Side-chain swaps in a minibinder against a YchJ-like protein

The starting design is a 63-residue minibinder with three helices, modelled against a YchJ-like middle NTF2-like domain-containing protein from Alteromonadaceae.

Starting design: MPNPLIPIAIAAALEGEDEEEARRKLRRELRRLKRMGTPAGRQAYRNLREFARFLDRKFGFRR

Target: MNCYCCSNKPYSECCEPKHKALVVSESAEALMRSRYSAYCTGDWRYILNTYAKAQRETLTEDALRESAAGTKWLYLAIVTQSNSSSPQPGLQAQVEFKAFYALKHKLYLMHETSDFVVEDNEWRYTTGVMHPDTDIVKVGRNDACFCHSGKKFKQCCLKRI

Co-folded model of the target and the binder:
């Protein structure tokens, strides 16, 4: 199956090895994609373990699970990233992404620039800043789907909302 | 990917449905983080407060 993170790679060759702790993320973008996939699969332990230590101290698996109920992630697009470096002490990175999600039968765009640091030779997520076009999304039934499948919205992502 | 409270708060701020509940959850979380009394809690508090300010600007800006 294609990976949840919309990389167009099989899950087994993209995020699954990270979720199974077989490899570490090779870049902040790879970590971003693997965290997105973990939200899709409900792997709250992975989400917690990939937060930077400080942020992790403020969170629990149960709180993450409770807050995530009802949200369905539909599509991820990486807009840009500050670097593609492997994790080395002292490095930081930013990844800008757009994510489409459904909640209570409505479609939203989340546009964030996320910050990453290196801890224990692994990329970790810290926090992010929302861009102003974060908003409810109105898509015509006959418009090209925002997921770039080549299908009309009504024949594609509308069915998942 | 941010804390899952974020997508819920965005939806509530935009639609008005469950807005009071979402505001209550945000205030409760802000209070919890401030009461931790640690550097981690203070940083998380500042981050969530800036997100809340984003929602206020966006919501009012759309009206």

The binder's N-terminal loop sits among largely aromatic target residues, including Y36, Y39, W73 and F97. Helix 1 runs past target Y101 and Y108 toward the lysines K104 and K106. Helix 2 rests on target T58, while helix 3 extends from target A54 across T127 and M130 to D135.

Every structure and effect on binding described here comes from computation rather than measurement. Each design makes one swap in the incumbent, the best design so far, and is compared with it. A swap carries forward only if its design becomes the incumbent.

1. Problem: How does N3L, in the binder's N-terminal loop, compare with the start? Solution: It is predicted to impair binding. N3 makes a backbone hydrogen bond to target Y51, which leucine only grazes. Neighboring binder P4 gains target L59 but loses Y39, S67 and A68. Since the lost bond involves the backbone, the side chain probably matters through the shape it gives the loop.

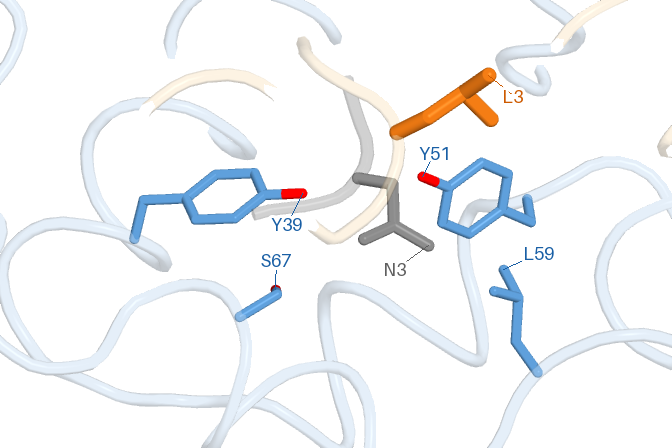
N3L near target Y39, Y51, L59 and S67, with the old side chain gray, the new one orange and target residues blue. Only one of the repeated predictions is pictured each time, with dashes for its possible hydrogen bonds; a bond that most other predictions lack is treated as absent in the text.

2. Problem: What does L33P do in the binder's helix 2? Solution: The calculation strongly disfavors it. Both residues lie against target T58, and the small changes elsewhere, such as binder F54 losing target H131, hardly explain the penalty. Proline lacks the backbone NH used in helical hydrogen bonds, so strain in the helix is a plausible cause.

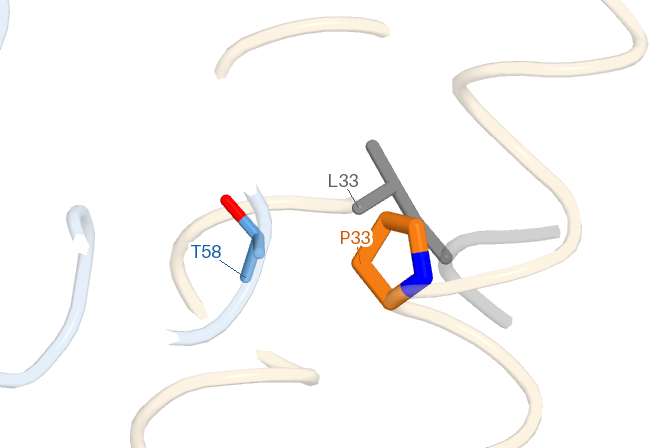
L33P beside target T58.

3. Problem: F54W enlarges an aromatic side chain in the binder's helix 3. What follows? Solution: Predicted binding is about the same. Phenylalanine contacts target M130, H131 and T134, and tryptophan keeps M130 and T134. The site seems to accept either ring without rewarding the extra size.

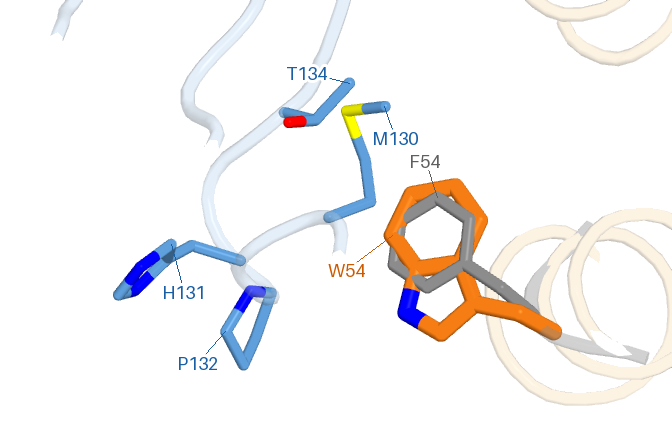
F54W with target M130, H131, P132 and T134.

4. Problem: How does A11L fare in the binder's helix 1? Solution: It is predicted to impair binding greatly. Alanine fits against target L103 and Y108, whereas leucine merely brushes Y101 and Y108. The binder shifts, and its N-terminal end loses contacts with target M32, E112 and S67. The helix apparently lies too close to the target here to admit a larger side chain.

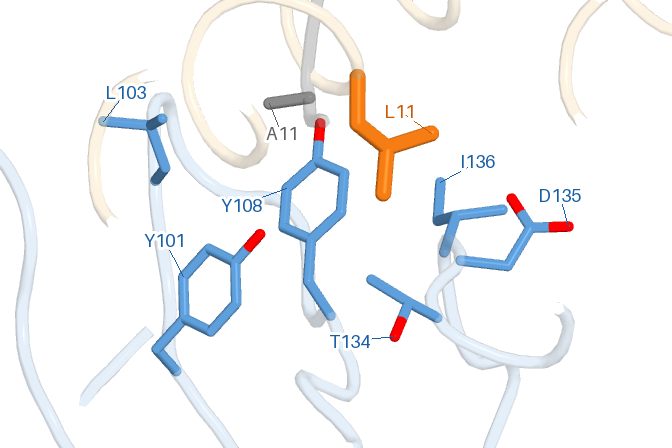
A11L with target residues including Y101, L103 and Y108.

5. Problem: P2D puts an acid in the binder's N-terminal loop. What is the effect? Solution: This design is strongly disfavored by the calculation. Proline contacts target M110 and E112 and makes a backbone hydrogen bond to Y39. Aspartate loses these interactions, meeting target Y125 and sitting near the negative charge of E112. The pose moves, and binder M1 loses its bond to target R35. Charge repulsion probably compounds the loss of proline's rigidity.

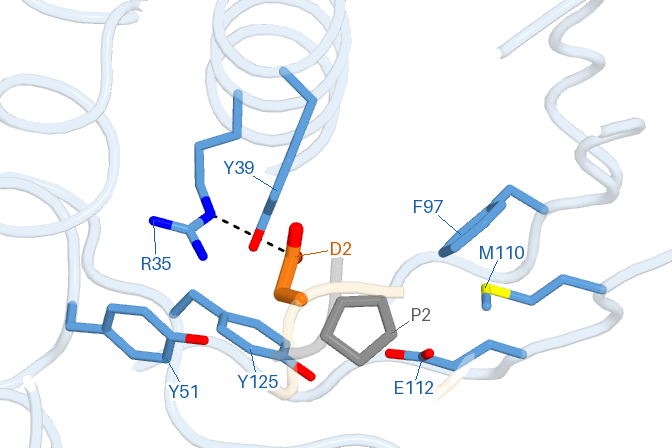
P2D among target residues including Y39, M110, E112 and Y125.

6. Problem: What about a hydrophobic swap at the same position, P2L? Solution: The calculation disfavors it. Leucine keeps the backbone bond to target Y39, adds one to Y51, and nestles against Y39, W73, F97 and M110, though it leaves E112. Binder M1 trades its backbone bond to target R35 for one to Y125. The added contacts may not repay the loss of a ring that holds the loop in shape.

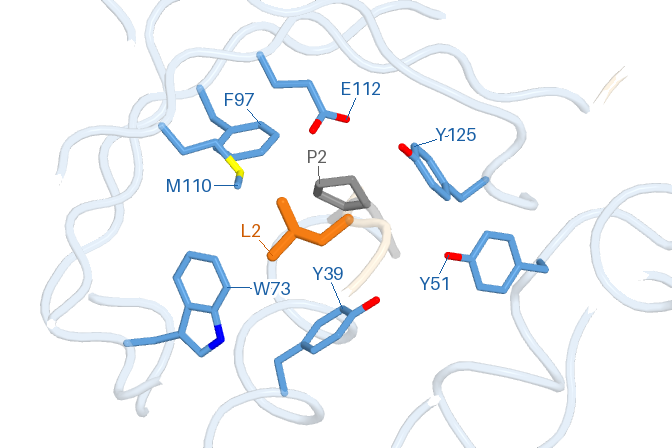
P2L among target residues including Y39, Y51, W73, F97 and M110.

7. Problem: How does the binder's helix 2 respond to L33H? Solution: The swap is predicted to impair binding. Leucine rests against target T58, but histidine scarcely reaches it, and binder F54 loses target H131. A flat, polar ring is likely a poorer partner than leucine for threonine's methyl group.

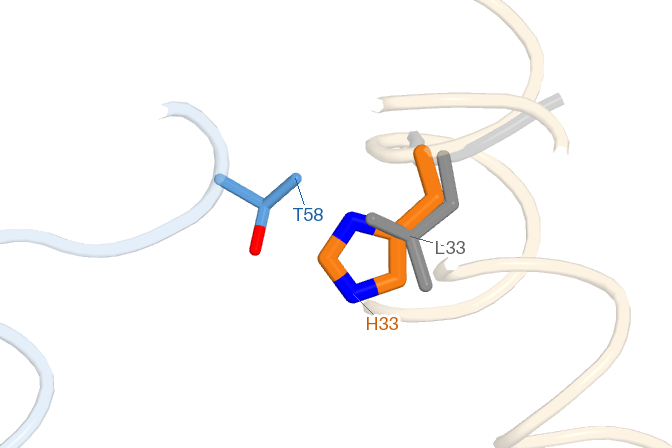
L33H next to target T58.

8. Problem: What happens with A40T, in the binder's helix 3? Solution: It is disfavored by the calculation. Both side chains contact target A54, so the contacts do not explain the result. Threonine branches close to the backbone and generally suits helices less well than alanine, which may contribute.

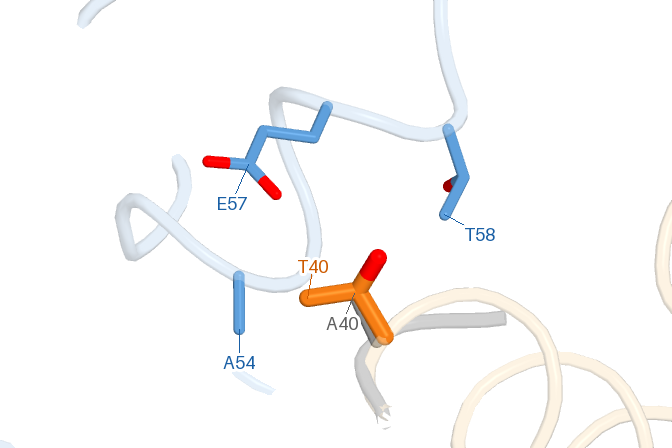
A40T with target A54, E57 and T58.

9. Problem: M1R gives the binder's first residue a charged side chain. How does it fare? Solution: Predicted binding is severely impaired. Arginine retains methionine's contacts with target Y36, Y39 and W73 but loses M32 and F97, and the backbone bond moves from target R35 to Y51. Binder P2 also loses its bond to target Y39 and its contact with M110. This largely nonpolar pocket seems better suited to methionine than to a charge that must shed water to enter.

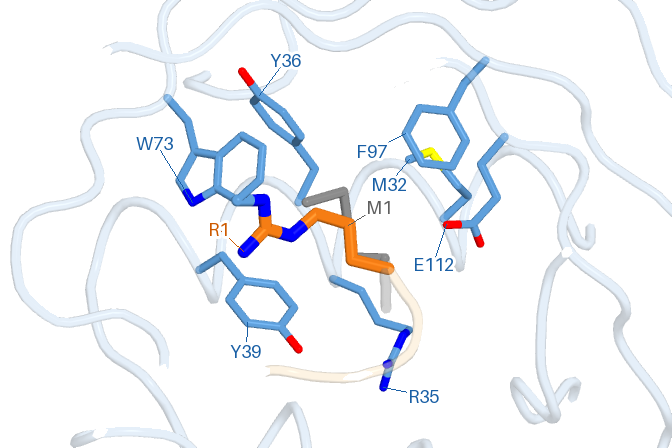
M1R among target residues including M32, Y36, Y39, W73 and F97.

10. Problem: E50R reverses a charge in the binder's helix 3. What is the result? Solution: It is predicted to improve binding, and this design becomes the incumbent. Glutamate has no lasting contact with the target. Arginine hydrogen-bonds to the backbone of target G128 and lies against V129, while binder M1 gains packing with target R35. Arginine's reach and hydrogen-bond donors probably let it engage this strand where glutamate cannot.

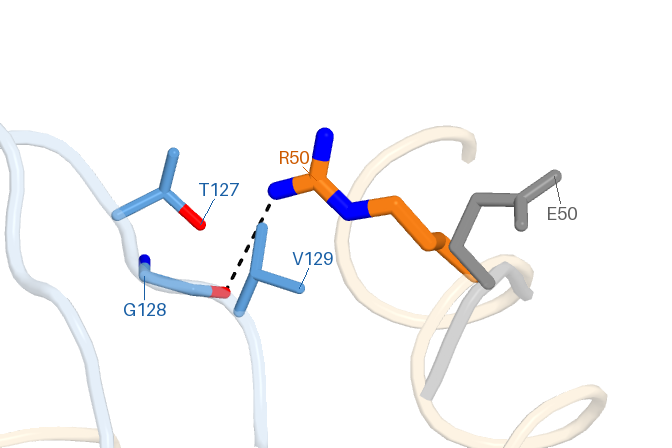
E50R alongside target T127, G128 and V129.

11. Problem: With binder R50 in place, what does I6E do in helix 1? Solution: The calculation disfavors the swap. In the incumbent, isoleucine only skims target M110 and M130. Glutamate packs against M130 but brings its charge near target E112, and binder M1 and N3 lose their backbone bonds to target R35 and Y51. Repulsion from E112 may unsettle the binder's N-terminal loop.

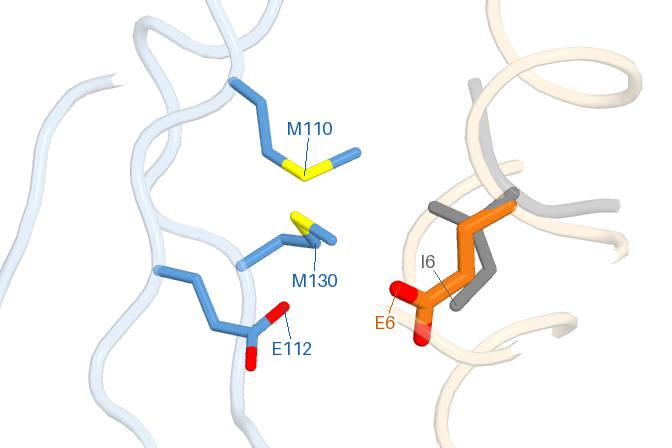
I6E with target M110, E112 and M130.

12. Problem: How does E15S, near the end of the binder's helix 1, compare? Solution: It is favored by the calculation and joins E50R in the incumbent. Glutamate forms a salt bridge with target K106 and a hydrogen bond to Y108, and serine touches both only lightly. Binder E17 now pairs with K106 instead, although binder K58 loses its salt bridge to target D135. The gain may come from E17 being a better-placed partner for the lysine.

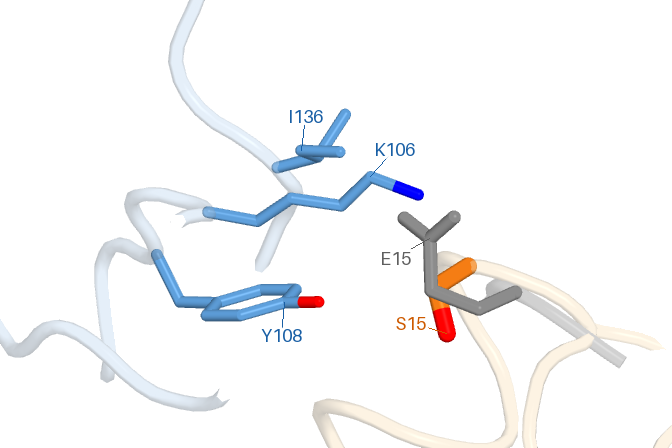
E15S near target K106, Y108 and I136.

13. Problem: What is the effect of E17L, in the binder loop after helix 1? Solution: This swap is predicted to impair binding sharply. The salt bridge to target K106 disappears, and leucine makes only glancing contact with target K104. With serine at binder position 15, the design probably has no acid positioned to take over.

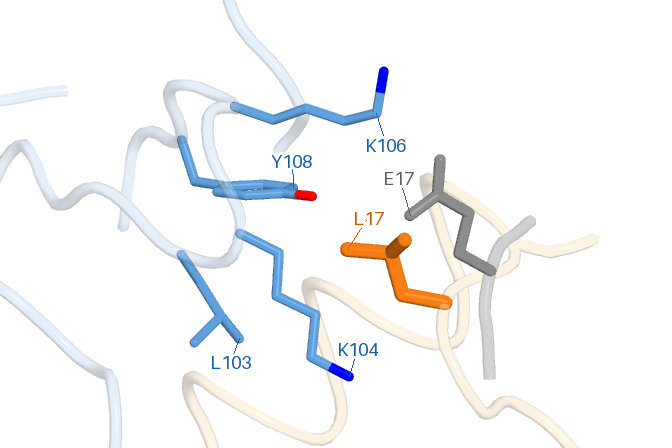
E17L with target L103, K104, K106 and Y108.

14. Problem: How does F54W fare in helix 3 now that the binder carries R50 and S15? Solution: The calculation rates it about level with the incumbent. Phenylalanine here contacts target M130, H131 and P132, while tryptophan contacts M130 and T134. Binder I10 also picks up M130. The exchange looks roughly even, and F54 stays.

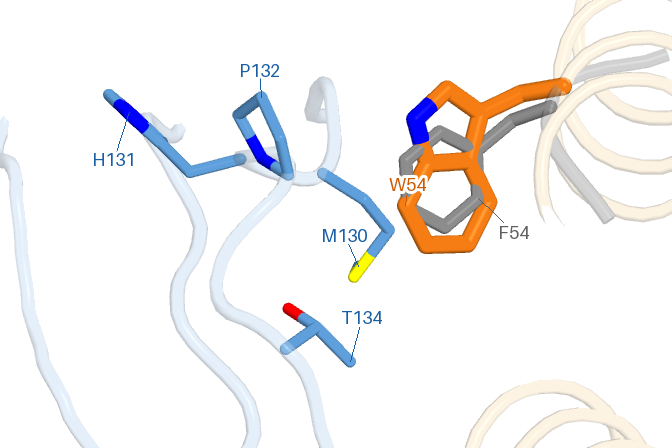
F54W beside target M130, H131, P132 and T134.

15. Problem: What follows from D18T, in the binder loop after helix 1? Solution: The design is heavily disfavored by the calculation. Aspartate forms a salt bridge with target K104, which neutral threonine hardly touches. Distant contacts also rearrange, with binder P4 losing target Y39 and A68. The missing charge pair is the likeliest cause.

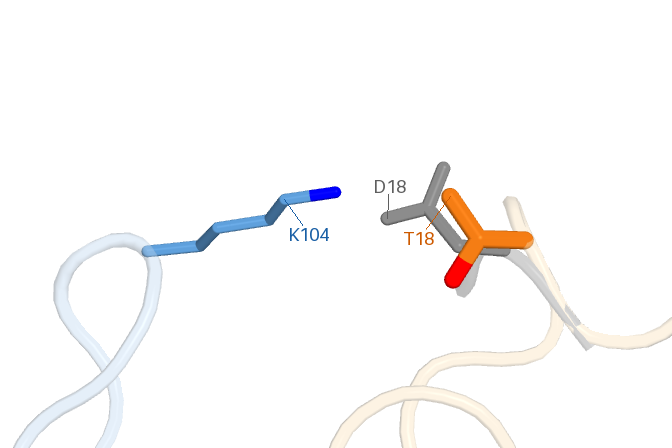
D18T next to target K104.

16. Problem: N3F places an aromatic ring in the binder's N-terminal loop. How does it compare? Solution: It is predicted to impair binding. The backbone bond from position 3 to target Y51 is lost, and phenylalanine finds no stable partner. Binder M1 gains target Y51, M110 and E112 while losing M32, Y36 and its bond to R35. As with N3L, replacing asparagine appears to reshape the loop.

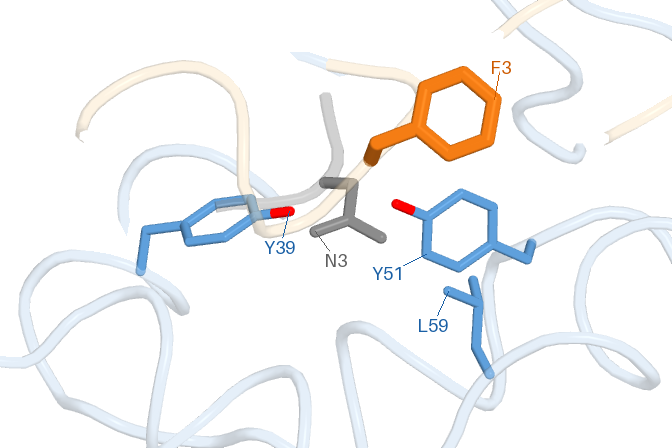
N3F with target Y39, Y51 and L59.

17. Problem: What does the charge reversal E17R do in the binder loop after helix 1? Solution: The calculation disfavors it. Arginine cannot replace glutamate's salt bridge to target K106 and makes no persistent target contact. Losing that bridge plausibly accounts for both swaps at this position, though the contacts do not explain why leucine costs more.

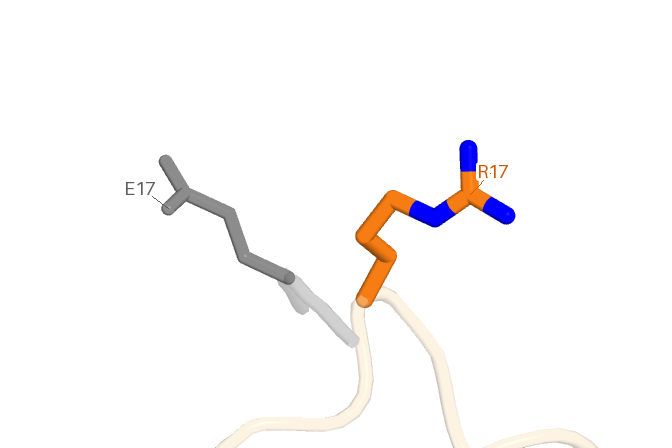
E17R with the old binder laid onto the new pose and no target residue close enough to draw.

18. Problem: L14A shortens a side chain in the binder's helix 1. What is the outcome? Solution: It is predicted to improve binding and is carried into the incumbent. Alanine keeps leucine's contacts with target Y108, D135 and I136. Binder S15 gains packing with target Y108, binder M1 gains target M110, and binder F54 exchanges target P132 for T134. The smaller residue may let the helix settle more snugly.

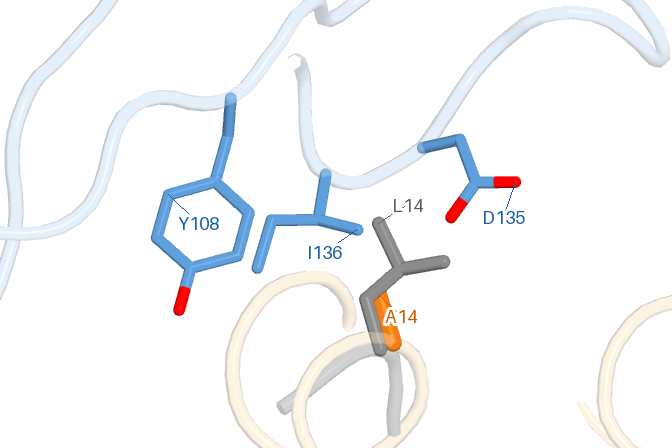
L14A with target Y108, D135 and I136.

The best design overall combines E50R, E15S and L14A. The calculation strongly favors it over the start, and its interface is predicted with confidence.

Final design: MPNPLIPIAIAAAASGEDEEEARRKLRRELRRLKRMGTPAGRQAYRNLRRFARFLDRKFGFRR

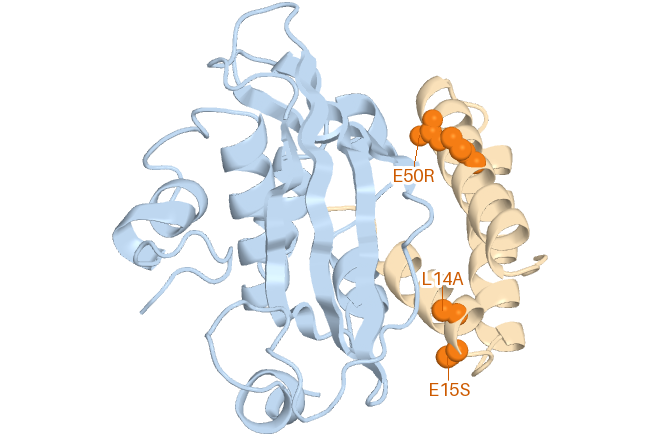
The whole final complex, with the target pale blue, the binder pale orange and the side chains changed by L14A, E15S and E50R as orange spheres.

Against this target, the predictions favor a binder whose N-terminal loop fits the aromatic pocket, with methionine at position 1, proline at 2 and asparagine at 3. Along helix 1 they favor small side chains facing target Y108: alanine at 11 and 14, and serine at 15. In the following loop they favor acids, with binder E17 and D18 paired to target K106 and K104.

On the other helices, the preferred binder residues are leucine at 33 against target T58, alanine at 40 against target A54, and arginine at 50 reaching target G128 and V129. At binder position 54, phenylalanine and tryptophan serve about equally well over target M130.

The predictions argue against acids at binder positions 2 and 6, near target E112, and against arginine at 1 or large hydrophobic replacements at 2 and 3. They also disfavor extra bulk at 11, proline or histidine at 33, threonine at 40, and removing the negative charge at 17 or 18.